# Mutating a nanobody against an Arcanobacterium PTS sugar transporter

Target, a PTS sugar transporter from Arcanobacterium (possibly a single domain): MRITEEVAAERPHLQAEEVVAACGGITNIRRIDGSISRITLFLFDMTLVDVLRLRQMGIYSVVIQKESVQLIIGPEAETLLYKIAEKFGNPEEKF

Starting nanobody, numbered sequentially rather than by an antibody scheme: QVQLVESGGGLVQAGDSLRLSCAASGRTFSRYDMGWFRQALGKEREFVAVITWRGGDTYYTDSVKGRFTISRDNAKNTVYLQMNSLKPEDTAVYYCARREWVLEGSRRRLTLKYYWGQGTQVTVSS

Predicted complex (target, then binder):
């Protein structure tokens, strides 16, 4: 990545595809809740969570729960939720 | 309610092939991901395969890769599961599924919803 690129254009640390892959892929996700600073992904199989991969993306606060993983990512949380919906969701006419 | 109707199940021997079909009525059309799940007696329903509406990408659970192929015919509103080299472990009720993402909770919750057919029994004897 070029150091001189436009930082204000938000160099995406968090790619929707990469976050989903680190959680076992879209077929492993049953629900995603978003809040101001957090995304909680409820999963079918918790053993598929790749915590190291999440941390390598810059998600340092990863909370493992019984059937979910919570990513504490700050103000980008809602944006990531919508990016996941755009990449993996249905057309807007159904949303 | 009957929006998805599976067919093609039956009793076969190990090593045989079987082709499942799922006819979708109503609003199951080219704008939804379609998939197959299965549930063996006494077990939870498990993911088998999905084919996306955009681009037709396919994904499979590891135990069926190389043996099962999901496909769709959008003109007929039908999704198929070609099952080759069947094993006794494949014995289950197979459910066709429509997969949909829904925004809920004042648009702060993205829920993955599955709409299911009635299921078709596949039994593989040794």
């Amino acid at each position: 990545m070029r150091i001189t690129e436009e930082v204000a254009a938000e160099r995406p640390h968090l790619q929707a595809e990469e976050v989903v892959a680190a959680c076992g892929g879209i077929t492993n996700i049953r629900r995603i809740d978003g809040s101001i600073s957090r995304i909680t992904l409820f999963l079918f199989d918790m053993t598929l969570v790749d915590v190291l991969r999440l941390r390598q993306m810059g998600i340092y606060s990863v909370v493992i729960q019984k059937e979910s993983v919570q990513l504490i990512i700050g103000p980008e949380a809602e944006t990531l939720l919508y990016k996941i919906a755009e990449k993996f969701g249905n057309p807007e006419e159904k949303f | 309610q009957v929006q998805l109707v599976e067919s093609g199940g039956g009793l076969v021997q190990a090593g045989d092939s079987l082709r499942l079909s799922c006819a979708a009525s109503g609003r199951t059309f080219s704008r939804y991901d379609m998939g197959w799940f299965r549930q063996a007696l006494g077990k939870e329903r498990e993911f088998v395969a999905v084919i996306t509406w955009r681009g037709g990408d396919t994904y499979y659970t590891d135990s069926v890769k190389g043996r099962f192929t999901i496909s769709r015919d959008n003109a007929k509103n039908t999704v198929y599961l070609q099952m080759n080299s069947l094993k006794p472990e494949d014995t289950a009720v197979y459910y066709c599924a429509r997969r949909e993402w829904v925004l809920e909770g004042s648009r702060r919750r993205l829920t993955l919803k599955y709409y299911w057919g009635q299921g078709t029994q596949v039994t593989v004897s040794s």

All structures and binding outcomes here are computed predictions, not measurements.

## Trial 1: D33S

The binder's D33, in CDR1, only grazes target F88. Were the binder to take on D33S, the predicted result would be a loss of binding. The variant cannot be placed reliably on the target, which so faint a contact does not explain. The baseline, the best design so far, remains the starting sequence.

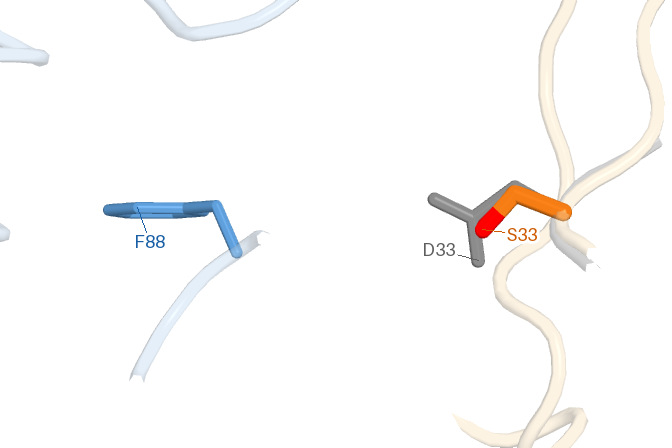
D33S overlaid on the earlier pose near target F88, with the old side chain gray, the new one orange and target residues blue. These views use one predicted model apiece and draw its polar contacts as dashes; a bond that most other predictions lack is treated as absent in the text.

## Trial 2: Y32G

CDR1's Y32 rests against target N90. Against the baseline, Y32G likely loses on binding. No convincing complex forms, perhaps because glycine both removes the ring and loosens the loop. Y32 stays.

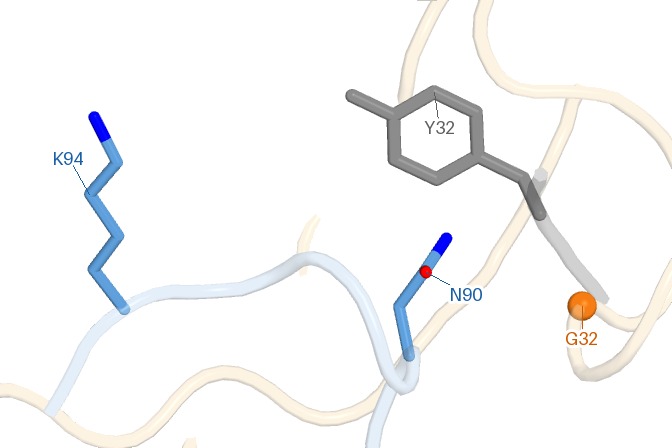
Y32G with target N90 and K94.

## Trial 3: T52S+G105S+R107T+T111V

In CDR3, R107 makes a backbone hydrogen bond to target Y82, and T111 brushes target R30 and R31. Binder T52 and G105 have no stable partners. The predicted interaction between the target and this variant is essentially unaffected.

The pose shifts: V111 leans on target R31 and binder R54 forms a salt bridge with target E17, but the Y82 bond and some tryptophan contacts disappear. Gains and losses may cancel, and the baseline stands.

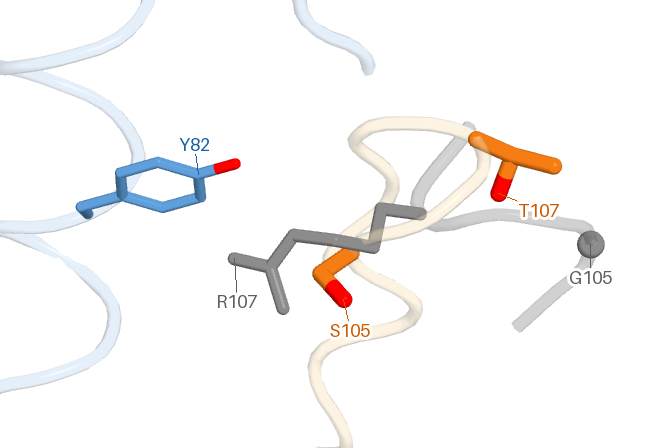
R107T and G105S near target Y82, with the old binder overlaid on the new pose.

## Trial 4: R99L+R107Q+L112N+Y114D

These CDR3 residues all meet the target: R99 at I26, R107 at Y82, L112 at R30 through both packing and a backbone bond, and Y114 at F44. Following the mutations, predicted binding is reduced, with no dependable pose. Making L112 and Y114 polar may cost nonpolar contact, though no single mutation can be blamed. None is kept.

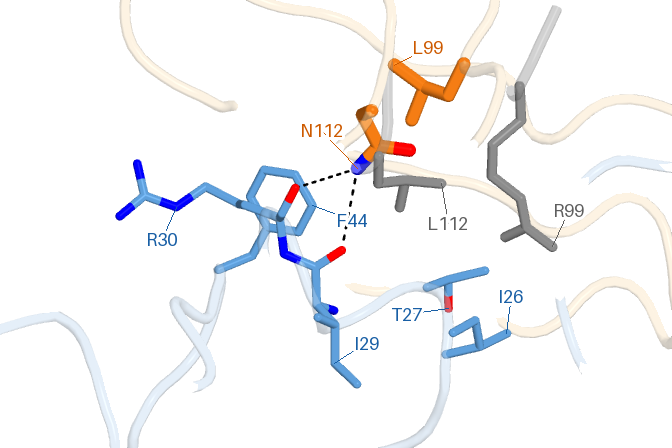
L112N and R99L with target I26, T27, I29, R30 and F44.

## Trial 5: Y32P+L112F

Binder Y32 contacts target N90, while L112 lies along target R30. For Y32P+L112F, the model expects binding to fall, and it finds no trustworthy arrangement. Proline could distort CDR1, or phenylalanine could crowd its neighbors. Both are dropped.

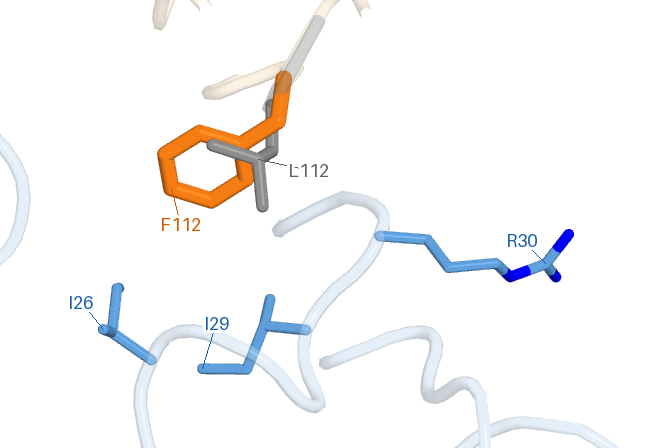
L112F with target I26, I29 and R30.

## Trial 6: R27E+Y32L+R107I+L110E

Binder L110 bonds to the backbone of target I32 and nestles among I32, L81, I84, A85 and F95. Binder Y32 and R107 touch target N90 and Y82 respectively, while R27 has no regular partner. Per the model, this set probably lowers affinity.

The pose becomes uncertain. Burying glutamate's charge in a hydrophobic pocket is a plausible cause, although other mutations accompany it. The baseline is unchanged.

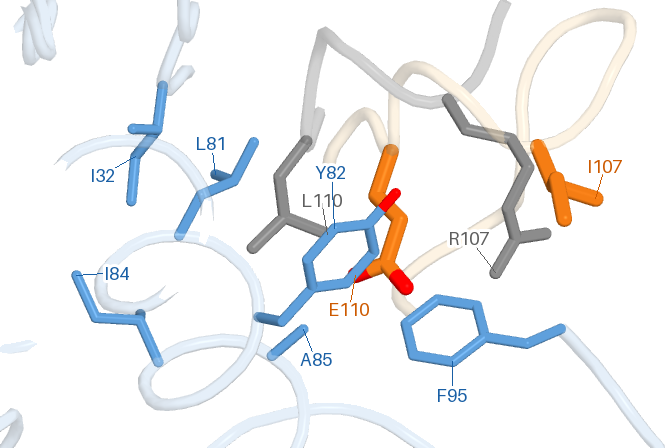
L110E and R107I overlaid on the earlier pose, with target I32, L81, Y82, I84, A85 and F95.

## Trial 7: L112Q

Binder L112 sits against target R30, their backbones hydrogen-bonded. Were the binder to take on L112Q, weaker binding would be expected. Again no reliable complex emerges. Glutamine can make the same backbone bond, so its polar side chain is the likelier problem. Leucine stays.

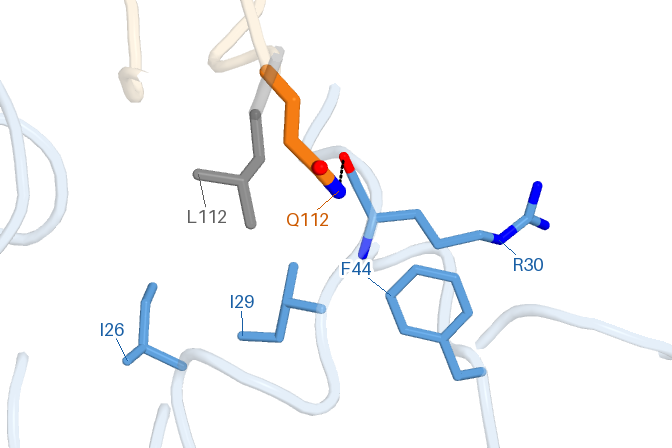
L112Q with target I26, I29, R30 and F44.

## Trial 8: T52S+Y59I

Neither T52 nor Y59, both in CDR2, has a lasting target contact. Against the baseline, T52S+Y59I likely wins on binding by a wide margin.

I59 settles onto target T27 and N28, and S52 skims I26 and T27. Binder R54 and R99 gain hydrogen bonds to the backbones of target K87 and I29, respectively. Smaller side chains may let CDR2 seat better against the target helix carrying T27. The pair enters the baseline, with the credit shared.

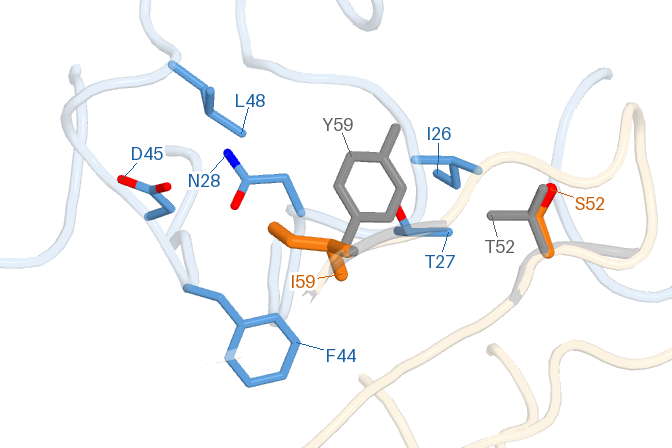
Y59I and T52S with target I26, T27, N28, F44, D45 and L48, the old binder overlaid on the new pose.

## Trial 9: S52T+R54S+D57S+L112V

Binder R54 bonds to target K87 and lies against F88. Binder S52 and D57 lightly touch the T27 area, and L112 contacts target R30. The predicted interaction between the target and this variant suffers.

V112 keeps its contact and adds a backbone bond, but S54 no longer engages the target, and binder W101 and T111 lose contacts with target R30 and R31. These scattered losses may add up. The set is discarded.

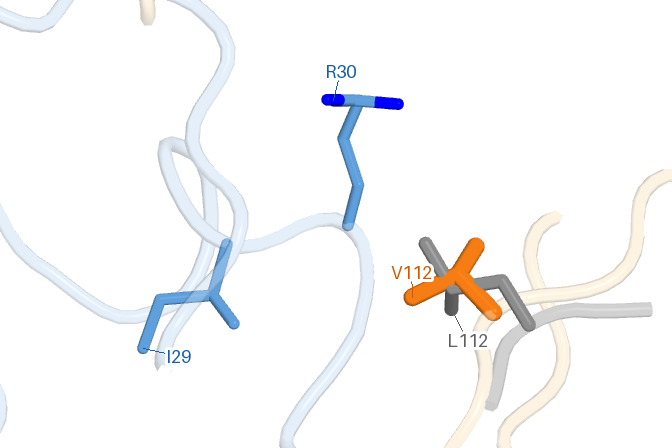
L112V with target I29 and R30.

## Trial 10: W53Y+L103F+L110F+L112P

Binder W53 grazes target F88 and G89. In CDR3, L103 contacts target Y82 and F95, L110 contacts I32 and A85, and L112 contacts R30. Following these mutations, predicted binding is greatly enhanced.

F110 keeps the backbone bond to target I32 and fills the space among I32, I84, A85, F88 and G89. F103 covers target L81, Y82 and A85, P112 spans R30 and R31, and Y53 bonds to G89's backbone. The phenyl rings probably cover this hydrophobic region more fully than leucines, while proline may stiffen the loop. All four join the baseline, their individual effects unresolved.

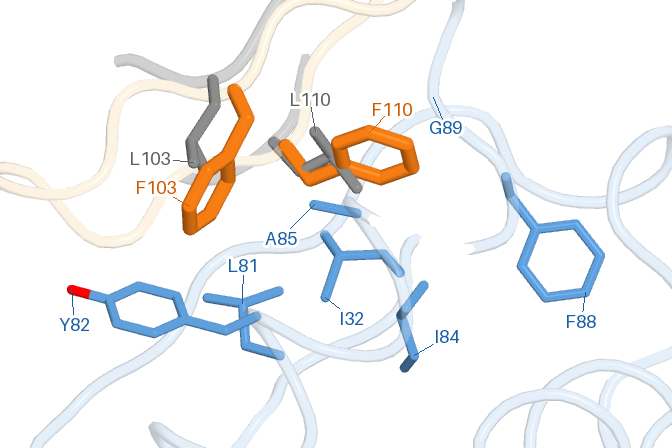
L110F and L103F with target I32, L81, Y82, I84, A85, F88 and G89.

## Trial 11: F110Y

Binder F110 occupies the pocket between the target's I32 strand and the helix carrying I84, A85 and F88. For F110Y, the model expects binding to fall sharply.

Tyrosine gains hydrogen bonds to the backbones of target F88 and G89 but stops packing against them. Those bonds probably cannot repay the cost of stripping water from a hydroxyl and fitting it into a tight space. F110 stays.

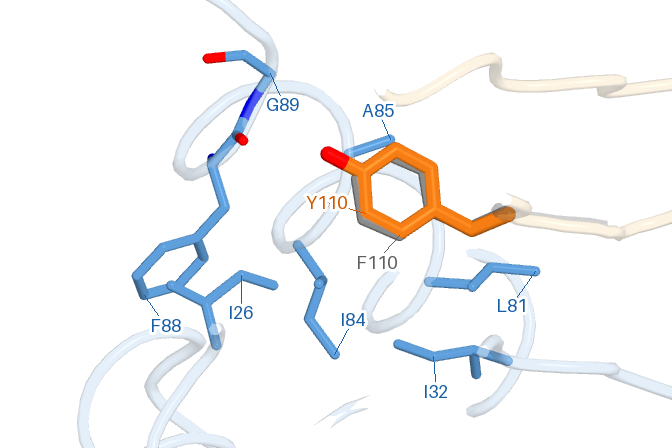
F110Y with target I26, I32, L81, I84, A85, F88 and G89.

## Trial 12: T28I+F103I

CDR1's T28 brushes target F95, and F103 covers target L81, Y82 and A85. Per the model, T28I+F103I probably lowers affinity.

I28 reaches target E93, but I103 retains only A85. Isoleucine seems too short to span the helix face as the ring does, though T28I may contribute too. Neither is kept.

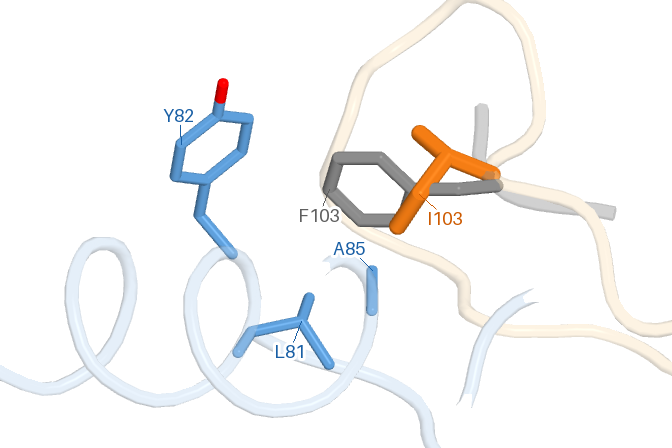
F103I with target L81, Y82 and A85.

## Trial 13: I59Y+F110L

Binder I59 now contacts target T27, N28 and F44, while F110 fills its pocket. Were the binder to take on these two reversions, the predicted result would be a large loss of binding.

Y59 trades target N28 for D45, and L110 gives up I84, F88 and G89. An underfilled pocket and a poorer CDR2 fit could both be responsible. The baseline holds.

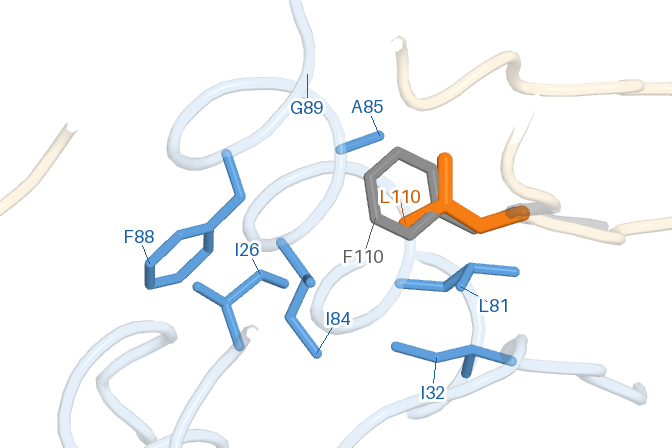
F110L with target I26, I32, L81, I84, A85, F88 and G89.

## Trial 14: I51F+I59F

Binder I51 just reaches target T27, and I59 sits on T27, N28 and F44. Against the baseline, I51F+I59F likely loses heavily on binding.

F51 makes no consistent contact, F59 only skims target T27 and L48, and the salt bridge from framework K65 to target D45 disappears. The rings may be too bulky for CDR2 to sit closely. Both isoleucines stay.

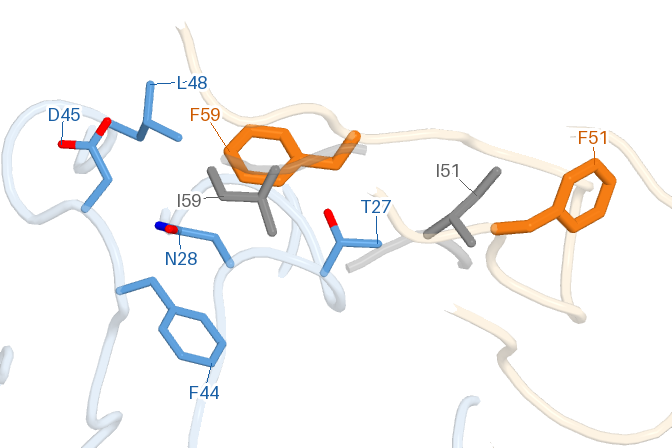
I59F and I51F with target T27, N28, F44, D45 and L48.

## Trial 15: R99S+R108G

Binder R99 hydrogen-bonds to the backbones of target I26 and I29. R108 bonds backbone to backbone with target G34, lies against G34 and S35, and forms a salt bridge with E78. The predicted interaction between the target and this variant suffers badly.

S99 loses touch with the target, and G108 retains only the backbone bond. Arginine's reach and polar tip probably matter at one or both sites, so both arginines remain.

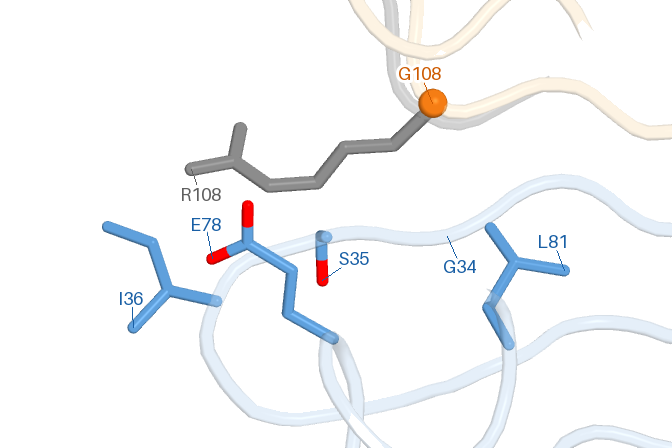
R108G with target G34, S35, I36, E78 and L81.

## Trial 16: S52H+R54I

Binder S52 grazes target I26 and T27, while R54 engages K87 and F88. Following S52H+R54I, predicted binding is about the same.

H52 leans on target I26, and I54 has no stable partner. Either R54 contributes little or histidine compensates for it. The baseline is retained.

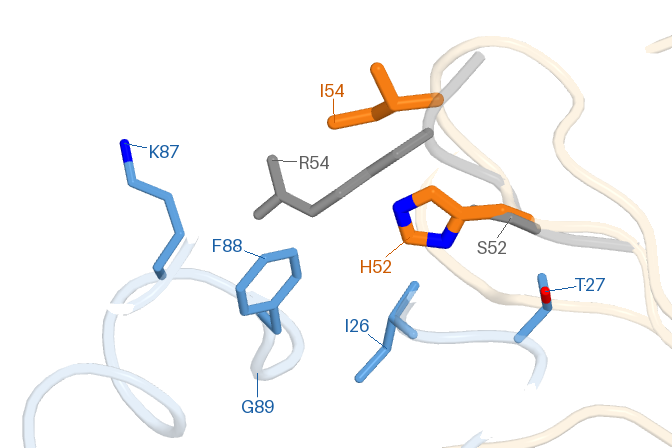
S52H and R54I with target I26, T27, K87, F88 and G89.

## Trial 17: I59Y+E100V+F110L+T111V

Binder I59 contacts target T27, N28 and F44, and F110 fills the pocket beside I32. Binder E100 brushes target N90, and T111 rests on target R31. For this set, the model expects binding to fall steeply.

Both valines make contact, with target N90 and R31 respectively, but Y59 loses N28 and L110 loses F88 and G89. The resemblance to trial 13 points toward the two reversions. Nothing carries forward.

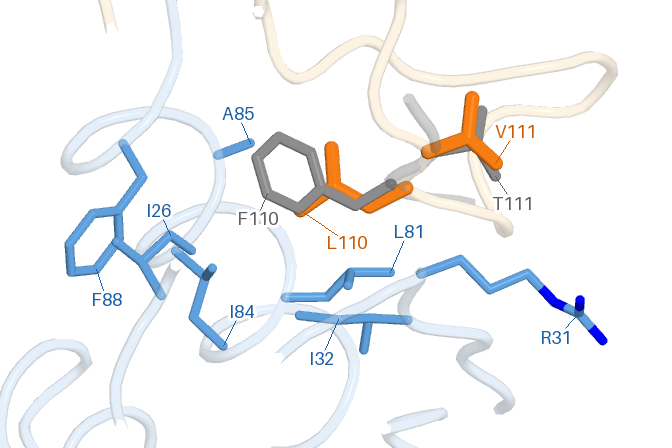
F110L and T111V with target I26, R31, I32, L81, I84, A85 and F88.

## Trial 18: T111V

Binder T111 lies against R31 on the target's strand. Per the model, T111V probably boosts affinity.

Valine keeps that contact, and binder V50 and S52 gain contacts with target F44 and T27, respectively. Swapping a hydroxyl for a methyl may suit the nonpolar stem of the target's arginine, and valine favors an extended backbone. This benefit is not apparent in the combinations of trials 3 and 17. The mutation is kept.

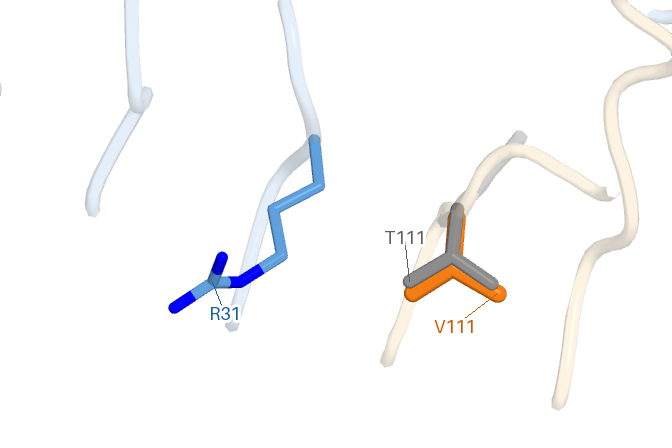
T111V with target R31.

## The resulting design

The best design carries T52S+W53Y+Y59I+L103F+L110F+T111V+L112P. Its interface is modelled with confidence, and its predicted binding is far better than the starting nanobody's.

Final sequence: QVQLVESGGGLVQAGDSLRLSCAASGRTFSRYDMGWFRQALGKEREFVAVISYRGGDTIYTDSVKGRFTISRDNAKNTVYLQMNSLKPEDTAVYYCARREWVFEGSRRRFVPKYYWGQGTQVTVSS

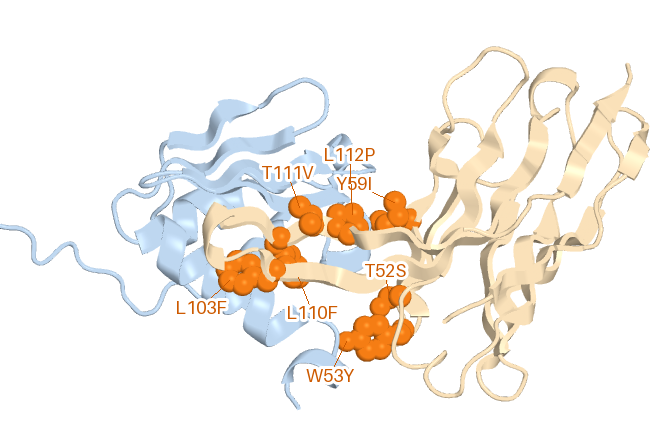
The final complex, with the target pale blue, the binder pale orange and the mutated side chains as orange spheres.

## What this target wants from a binder

The predictions favor a CDR3 that bonds to the target's strand at I32 and G34 while covering the adjacent hydrophobic helix face. Phenylalanine suits binder position 110, in the pocket formed by target I32, I84, A85, F88 and G89, and position 103, across L81, Y82 and A85. Compact nonpolar residues, V111 and P112, suit target R30 and R31, where W101 also rests, though W101 is never varied.

Around this core, the favored design keeps binder R99 for the backbones of target I26 and I29, R108 for target E78, and a branched aliphatic I59 against target T27, N28 and F44. Positions 52 and 54 look more tolerant.

The clearest things to avoid, each predicted to weaken binding on its own, are a hydroxyl on the ring at 110, glutamine at 112, and trimming Y32 or D33 in the starting design. Combined mutations also argue against leucine or a charge at 110, a shorter side chain at 103, aromatics at 59, and removing R99 and R108 together.